A tryptophan set among the prolines of a loop is the most distinctive residue at this site on thiamine-phosphate synthase from Mycolicibacterium vanbaalenii. Around it lie several arginines and glycine-containing loops with exposed backbone. Every structure and outcome below is computed, and nothing has been measured.

Target sequence: MRESRKLDSAALYLCTDARRERGDLAEFADAALAGGVDIIQLRDKGSAGEQRFGPLEAREEIEVLATLADAARRHGALFAVNDRADIALAADADVLHLGQDDLPLTVARRIVGDRIVGRSTHDLDQVRAAVGEDVNYFCVGPCWPTPTKPGRPAPGLDLIRATAALGTDKPWFAIGGIDAERLPEVLDAGARRVVVVRAITAADDPGAAAQRLAGMLSAAG

Starting minibinder, 86 residues: MNLTEEEQELYEKAKEYDKEHGSLYDLLKSKGVSEEEIARVFIDVVKTGDVDEVLAKLLEGNSSLYDDYDILYDNFQDIKDKYKKQ

Structure prediction before any mutation:
């Protein structure tokens, strides 16, 4: 199994766009990884860069992924591709991450083999399915906003508590609205691994932001 | 839809910002969110600045959007930050 030991110890997972409008992806990634990011994922859909420059064409995406791959390798971290199994294979990514409506797992496995595959989950039925599925980890969220209507399957911190109560050995990451201010609540709910986006991507000092989050995760332990 | 004049002005401002800097309108439209609900969430972000409350209402009505949470959150935060008074 590719890099499964790095996944087992991973606590801080960052998703970033290509930062084309800023032109600083290499410096940004290096700073965040030096701060303690364990997994870095490219997710450019919906970004300011996509709005300004259009979707990443396949060749450009491979070049962006090569930048992230080089940075991740220098820091002993994993790099991830969202959605596209063909791109994950072409970029020799460590991780493929799938949402609920993405490629069926059996098809994804034919393409990426024994690479790390992750799954997004948004309710307890999906969490239970991911525990039994041939994925290496799953994400649980969003932690925010708090659902306003009880009595149906829904995300939020209650989903984090329910997931922790399952006692699964499969790695899982809390996601959605998490920053340094909110992280204590996520830890209190029972998560020990998190995905962040804006808490690092929008920070004035991404390295310091990552270091603070990584320190808080390590202390919880 | 029955927007007040003020609401129509807020919506047009937020939509123009989104057209230049984000993808929120196009994403919501592609996912089948009604024009009325799209307008309401844009207006509410500008009026209240409460991104969590706006997202709570949106996601409750459109559970297929949970996989797009990070895109939604970023775009709503950017609109909030643009029109935050003071």
């Amino acid at each position: 199994m590719r890099e499964s030991r790095k996944l087992d110890s991973a606590a801080l997972y960052l998703c970033t766009d290509a930062r084309r409008e800023r032109g600083d992806l290499a410096e940004f990634a290096d700073a965040a990884l030096a701060g303690g990011v364990d997994i870095i994922q490219l997710r450019d859909k919906g970004s300011a860069g996509e709005q300004r420059f259009g979707p990443l064409e396949a060749r450009e995406e491979i070049e962006v992924l090569a930048t992230l791959a080089d940075a991740a390798r220098r820091h002993g971290a994993l790099f991830a591709v969202n959605d596209r199994a063909d791109i994950a294979l072409a970029a020799d990514a460590d991780v493929l991450h799938l949402g609920q409506d993405d490629l069926p797992l059996t098809v994804a496995r034919r393409i990426v083999g024994d690479r790390i595959v992750g799954r997004s989950t948004h309710d307890l039925d999906q969490v239970r399915a991911a525990v039994g599925e041939d994925v290496n980890y799953f994400c649980v969220g969003p932690c925010w906003p708090t659902p306003t209507k009880p009595g149906r399957p829904a995300p939020g911190l209650d989903l984090i508590r329910a997931t922790a109560a399952l006692g699964t050995d499969k790695p899982w990451f809390a996601i959605g609205g998490i920053d340094a201010e909110r992280l204590p609540e996520v830890l209190d709910a029972g998560a020990r691994r998190v995905v962040v986006v804006r808490a690092i991507t929008a920070a004035d000092d991404p390295g310091a932001a990552a270091q603070r989050l990584a320190g808080m995760l390590s202390a919880a332990g | 839809m029955n927007l007040t004049e003020e609401e129509q002005e807020l919506y047009e401002k937020a939509k123009e910002y989104d057209k230049e800097h984000g993808s929120l309108y196009d994403l919501l439209k592609s996912k089948g969110v009604s024009e009325e609900e799209i307008a309401r969430v844009f207006i509410d972000v500008v009026k209240t600045g409460d991104v969590d409350e706006v997202l709570a209402k949106l996601l409750e009505g459109n559970s297929s959007l949970y996989d797009d949470y990070d895109i939604l959150y970023d775009n709503f935060q950017d609109i909030k930050d643009k029109y935050k008074k003071q």

The starting design, our first lead, makes most of its contacts through helix 5. There, binder Tyr69 lies against target Trp144, while binder aspartates pair with target Arg43 and Arg198. Substitutions always refer to the binder, and each mutant is made from the current lead and compared with it.

## Mutant 1

A14L+Q77F is predicted to bind more weakly. Position 14 in helix 1 makes no lasting contact as either residue, and Phe77 in helix 5 rests against target Arg198 as the glutamine did. Binder Ser23 loses its hydrogen bond to target Gly46, but other contacts form, so the cause is unclear.

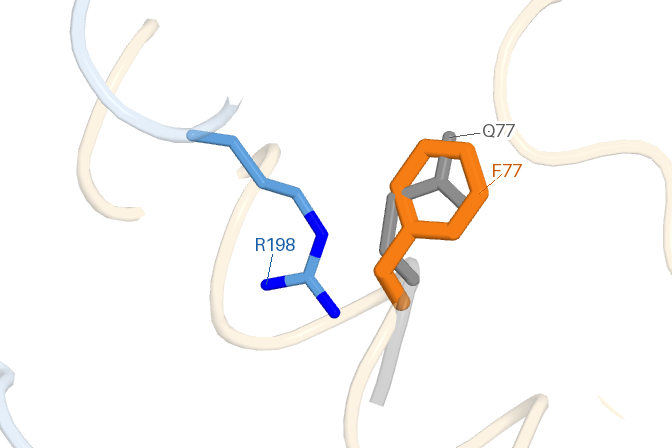
Q77F beside target Arg198, with the old side chain gray, the new one orange and the target blue. The close-ups each come from a single predicted structure, whose polar contacts are dashed; the text follows the consensus of the predictions, so the two can differ.

## Mutant 2

With S23V+Y69K+I71E, the modelled interaction gets far weaker. No reliable pose emerges. In the lead, Tyr69 fits against target Pro142, Trp144, Gly176 and Gly177, while Ile71 and loop residue Ser23 meet target Gly46. Putting charges at two packing positions in helix 5 is a plausible cause.

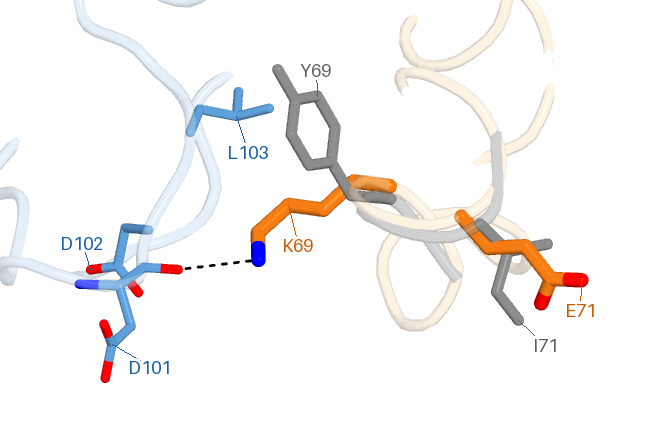
Y69K and I71E near target Asp101, Asp102 and Leu103, with the old binder overlaid on the new pose.

## Mutant 3

E20H+S23Q is expected to hurt. Position 20 in helix 1 only grazes the target either way. The longer Gln23 hydrogen-bonds to target Gln51 and gives up serine's bond to the backbone of target Gly46, perhaps a poor exchange.

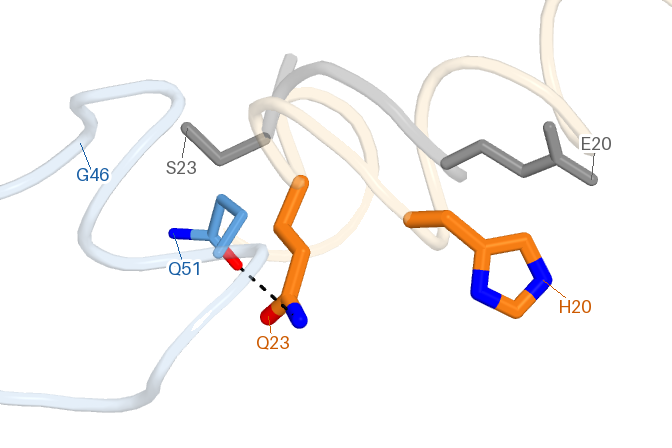
S23Q and E20H with target Gly46 and Gln51.

## Mutant 4

Predicted affinity is much lower for E60L+D67T+N75L. All three original residues hydrogen-bond to target backbone: Glu60 to Thr148 and Lys149, Asp67 to Gln100, and Asn75 to Gly46. The binder now sits differently, with Leu60 against target Leu89 and Ile111 and the other two disengaged. Those polar bonds probably help set its orientation.

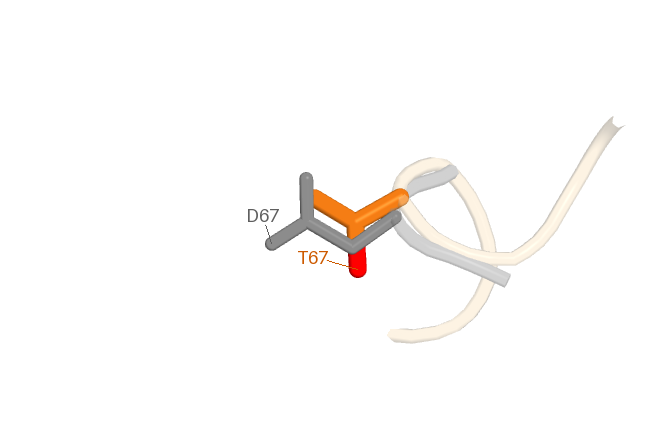
D67T with the old binder overlaid on the new pose and no target residue close enough to draw.

## Mutant 5

D18M+Y73K is inferior by the score. Met18 in helix 1 loses a faint contact with target Gln51, while Lys73 in helix 5 still leans on target Arg198. A positive charge may suit that arginine less than an aromatic ring does. The salt bridge from binder Asp52 to target Arg182 also disappears.

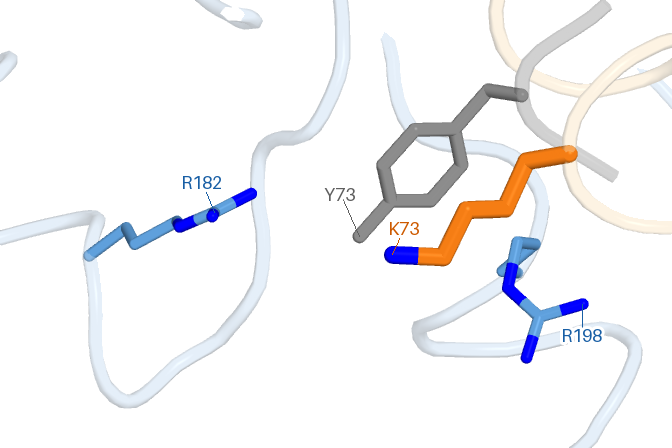
Y73K with target Arg182 and Arg198.

## Mutant 6

K19S+H21P is predicted to bind far more weakly. Position 19 loses its backbone hydrogen bond to target Gln51, and Pro21 presses against target Glu21 and Ala48, where histidine made little contact. Proline may distort the end of helix 1 and shift the binder, which would fit distant Tyr66 leaving target Pro142 and Pro155.

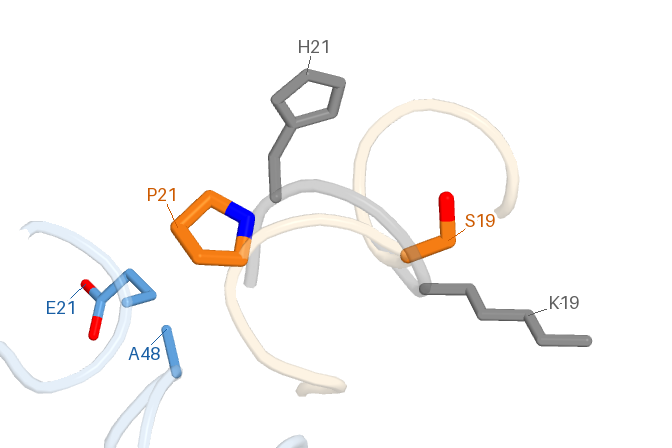
H21P and K19S near target Glu21 and Ala48, with the old binder overlaid on the new pose.

## Mutant 7

E20R+D52W weakens the modelled interaction. Arg20 settles against target Gln51, and Trp52 in helix 4 trades the salt bridge with target Arg182 for contact with target Trp144 and Pro145. The added nonpolar contact may not repay the lost charge pair.

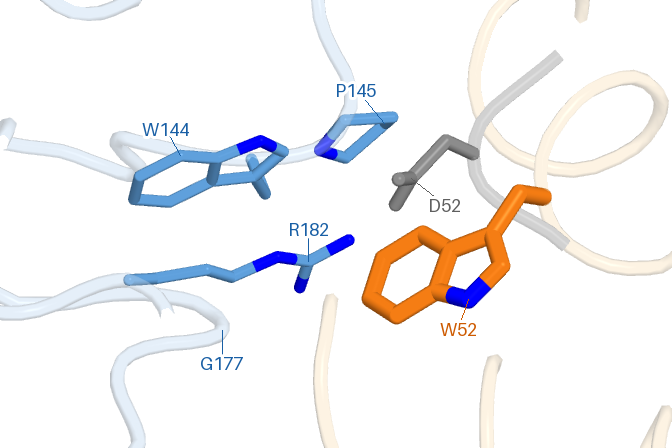
D52W with target Trp144, Pro145, Gly177 and Arg182.

## Mutant 8

E60S+Y69Q+D74W is expected to hurt badly. The binder can no longer be placed with confidence. Three possible anchors change together: Glu60 at target Thr148 and Lys149, the Tyr69 ring at target Trp144, and the Asp74 salt bridge to target Arg198. Their shares of the loss cannot be separated.

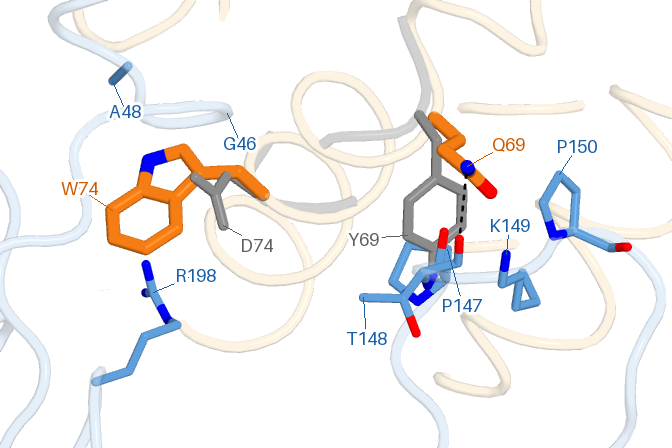
Y69Q and D74W with target Gly46, Thr148, Lys149 and Arg198, the old binder overlaid on the new pose.

## Mutant 9

By the score, E60V+D67L+D74Y is far inferior. Again the pose is uncertain. Three acidic side chains give way to uncharged, more hydrophobic ones, which probably suit this polar, arginine-rich surface poorly. Leucine, for example, cannot reproduce the side-chain hydrogen bond from Asp67 to target His122.

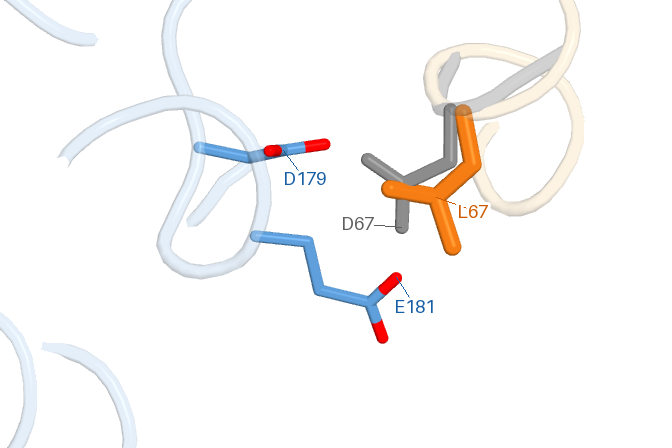
D67L near target Asp179 and Glu181, with the old binder overlaid on the new pose.

## Mutant 10

A56F+I71N lowers predicted affinity. In helix 4, Ala56 touches only target Pro145, whereas phenylalanine also reaches target Arg152, Pro153 and Pro155. Asn71 replaces isoleucine's packing against target Lys45 with a hydrogen bond to its backbone. Binder Leu55 and Glu60 both lose contacts, so the bulky ring may gain ground at its neighbours' expense.

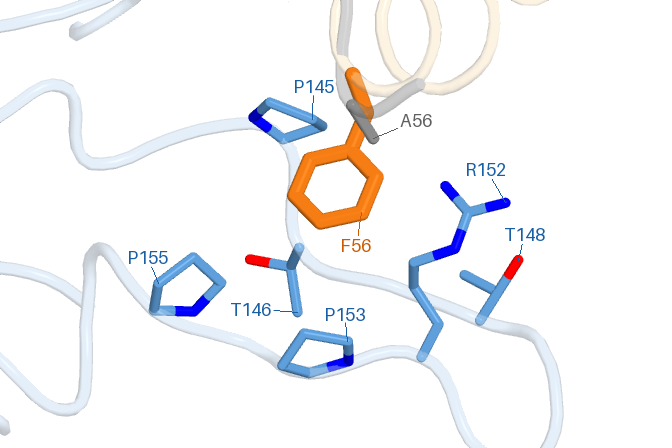
A56F with target Pro145, Arg152, Pro153 and Pro155.

## Mutant 11

The modelled interaction gets weaker with G22H+L59F+D67S. Loop residue His22 gains a backbone hydrogen bond to target Gln51, and Phe59 keeps leucine's contact with target Pro145. Ser67 merely brushes target Arg43 and His122, so losing aspartate's hydrogen bonds seems the likeliest cost.

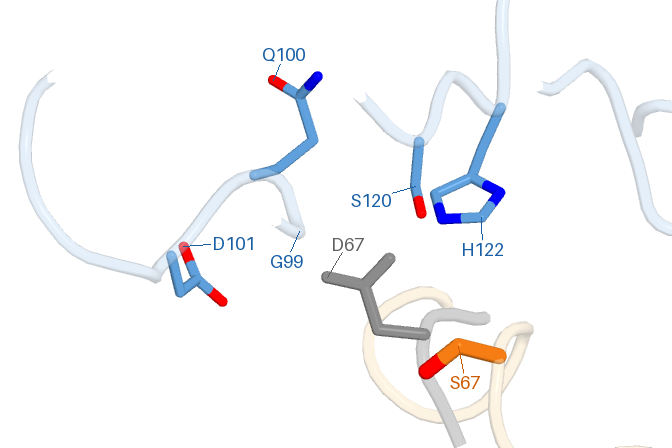
D67S with target Gly99, Gln100, Asp101, Ser120 and His122.

## Mutant 12

D74S+Q77E is predicted to bind more weakly. Ser74 exchanges a salt bridge with target Arg198 for hydrogen bonds and packing. Glu77 touches that arginine, as glutamine did, without forming a replacement bridge. Binder Asp70 also loses its pairing with target Arg43, which may contribute.

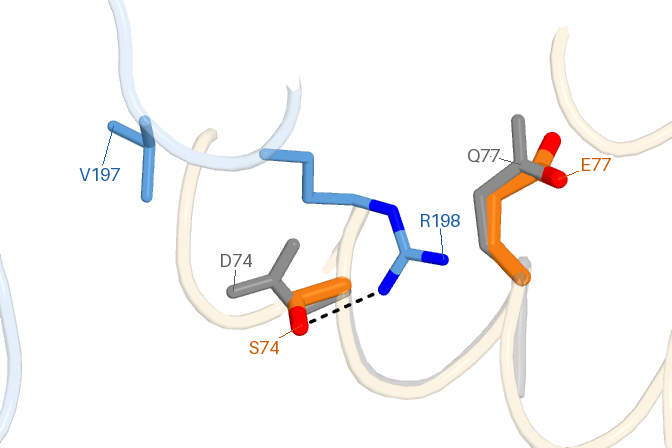
D74S and Q77E with target Val197 and Arg198.

## Mutant 13

For E60S+D70Q, predicted affinity is far lower. There is no dependable pose to inspect. In the lead, Asp70 pairs with target Arg43 and touches target Val197, while Glu60 holds the target's Thr148 loop. Neutralising both, and shortening one, may loosen helices 4 and 5 at once.

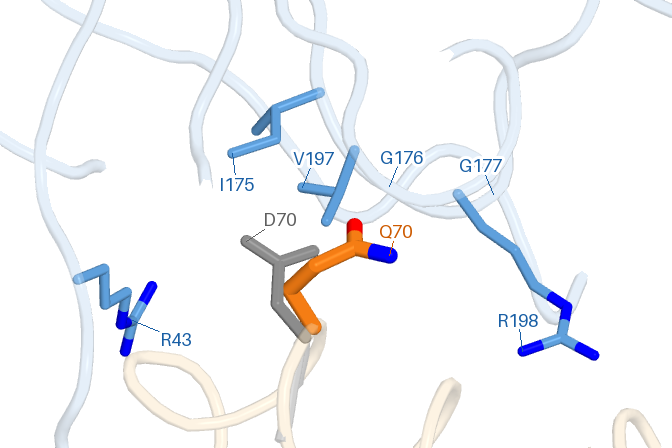
D70Q with target Arg43, Gly176, Gly177, Val197 and Arg198.

## Mutant 14

S23A+N75Q is predicted to bind more tightly and becomes the current lead. Ala23 has no hydroxyl to bond with target Gly46 and rests against target Gln51 instead, while Gln75 in helix 5 keeps asparagine's bond to the Gly46 backbone.

Elsewhere, binder Asp26 bonds to target Gln51, Glu60 pairs with target Arg152, and Asp68 takes over from Asp70 at target Arg43. This rearrangement may explain the gain, though neither substitution can be credited alone.

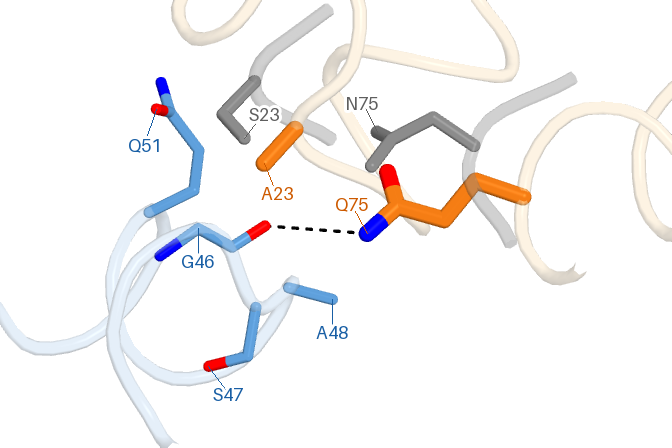
S23A and N75Q with target Gly46, Ser47, Ala48 and Gln51.

## Mutant 15

D26S+D74E is inferior to the new lead by the score. Ser26 in helix 2 preserves the hydrogen bond to target Gln51. Glu74 keeps a backbone bond to target Arg198 but loses the salt bridge and packing, suggesting that its extra length misplaces the charge.

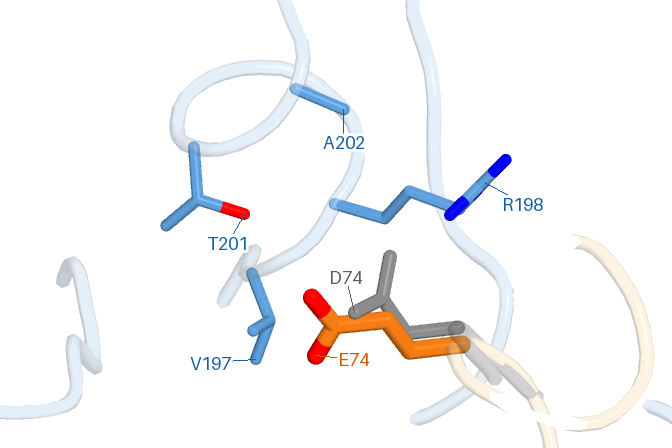
D74E with target Val197, Arg198, Thr201 and Ala202.

## Mutant 16

V54T+D74S+Q77I is expected to help slightly, and all three substitutions carry forward. Position 54 in helix 4 has no stable contact before or after. Ser74 replaces the salt bridge to target Arg198 with a hydrogen bond, and Ile77 takes glutamine's place against that arginine, possibly suiting its aliphatic stem. D74S also appears in the unfavorable mutant 12, so the accompanying substitutions or the changed background seem to matter.

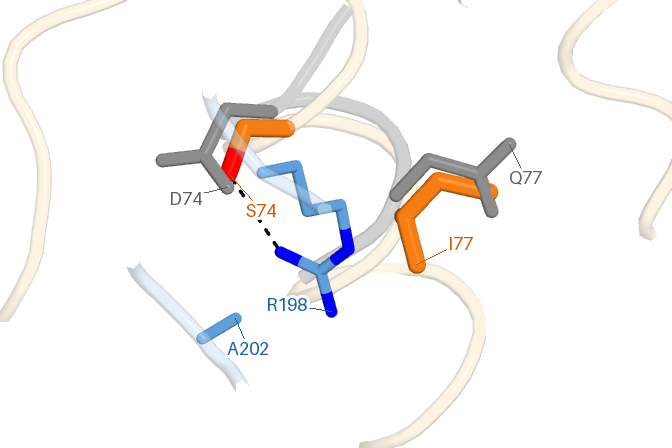
D74S and Q77I with target Arg198 and Ala202.

## Mutant 17

With E16Q+A23S, the modelled interaction gets stronger, and both substitutions are kept. Position 16 in helix 1 stays out of steady contact. The restored Ser23 retains alanine's contact with target Gln51 and adds hydrogen bonds to the backbone of target Gly46 and Ala48, although binder Gln75 loses its bond to Gly46. The hydroxyl is the likelier source of the gain, but it is not tested alone.

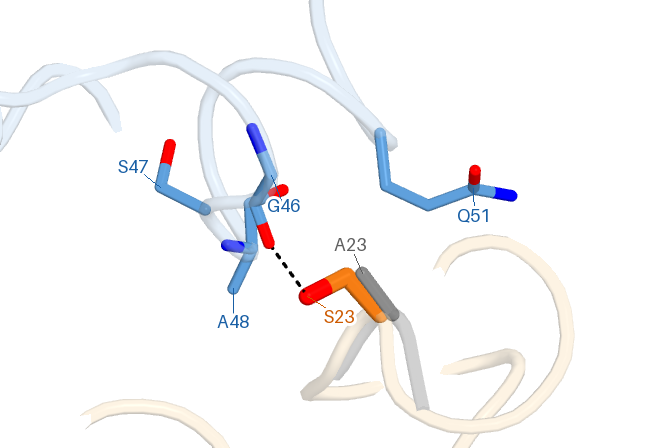
A23S with target Gly46, Ser47, Ala48 and Gln51.

## The final design and what the target favors

Mutant 17 is the best overall, with a confidently modelled interface and much higher predicted affinity than the start. It carries E16Q+V54T+D74S+N75Q+Q77I.

Final sequence: MNLTEEEQELYEKAKQYDKEHGSLYDLLKSKGVSEEEIARVFIDVVKTGDVDETLAKLLEGNSSLYDDYDILYSQFIDIKDKYKKQ

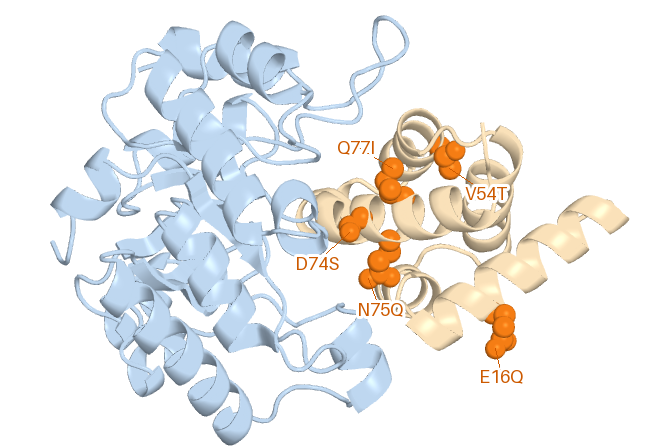
The final complex, with the target pale blue, the binder pale orange and side chains that differ from the start as orange spheres.

The predictions favor an interface carried by aromatic and acidic residues on helix 5. Binder Tyr66 and Tyr69 cover the target's proline-rich surface around Trp144, and Tyr73 lies against target Arg198. Asp67 bonds to target Ser120 and His122, and Asp70 to the backbone of target Gly177. Across helices 4 and 5, binder Asp52, Glu60, Asp68 and Asp78 pair with target Arg182, Arg152, Arg43 and Arg198, respectively.

Around this core, they favor small side chains: serine at binder position 23 to meet exposed backbone, alanine at 56, and serine or aspartate at 74. Position 26 supplies a polar partner for target Gln51, and position 77 accepts isoleucine.

The main things to avoid are replacing binder Glu60 or Tyr69, removing several acids together, and putting proline at position 21, all of which accompany large predicted losses. Adding large aromatic residues brings no predicted benefit in any mutant tried. Because every mutant combines substitutions, these preferences for individual positions remain inferences.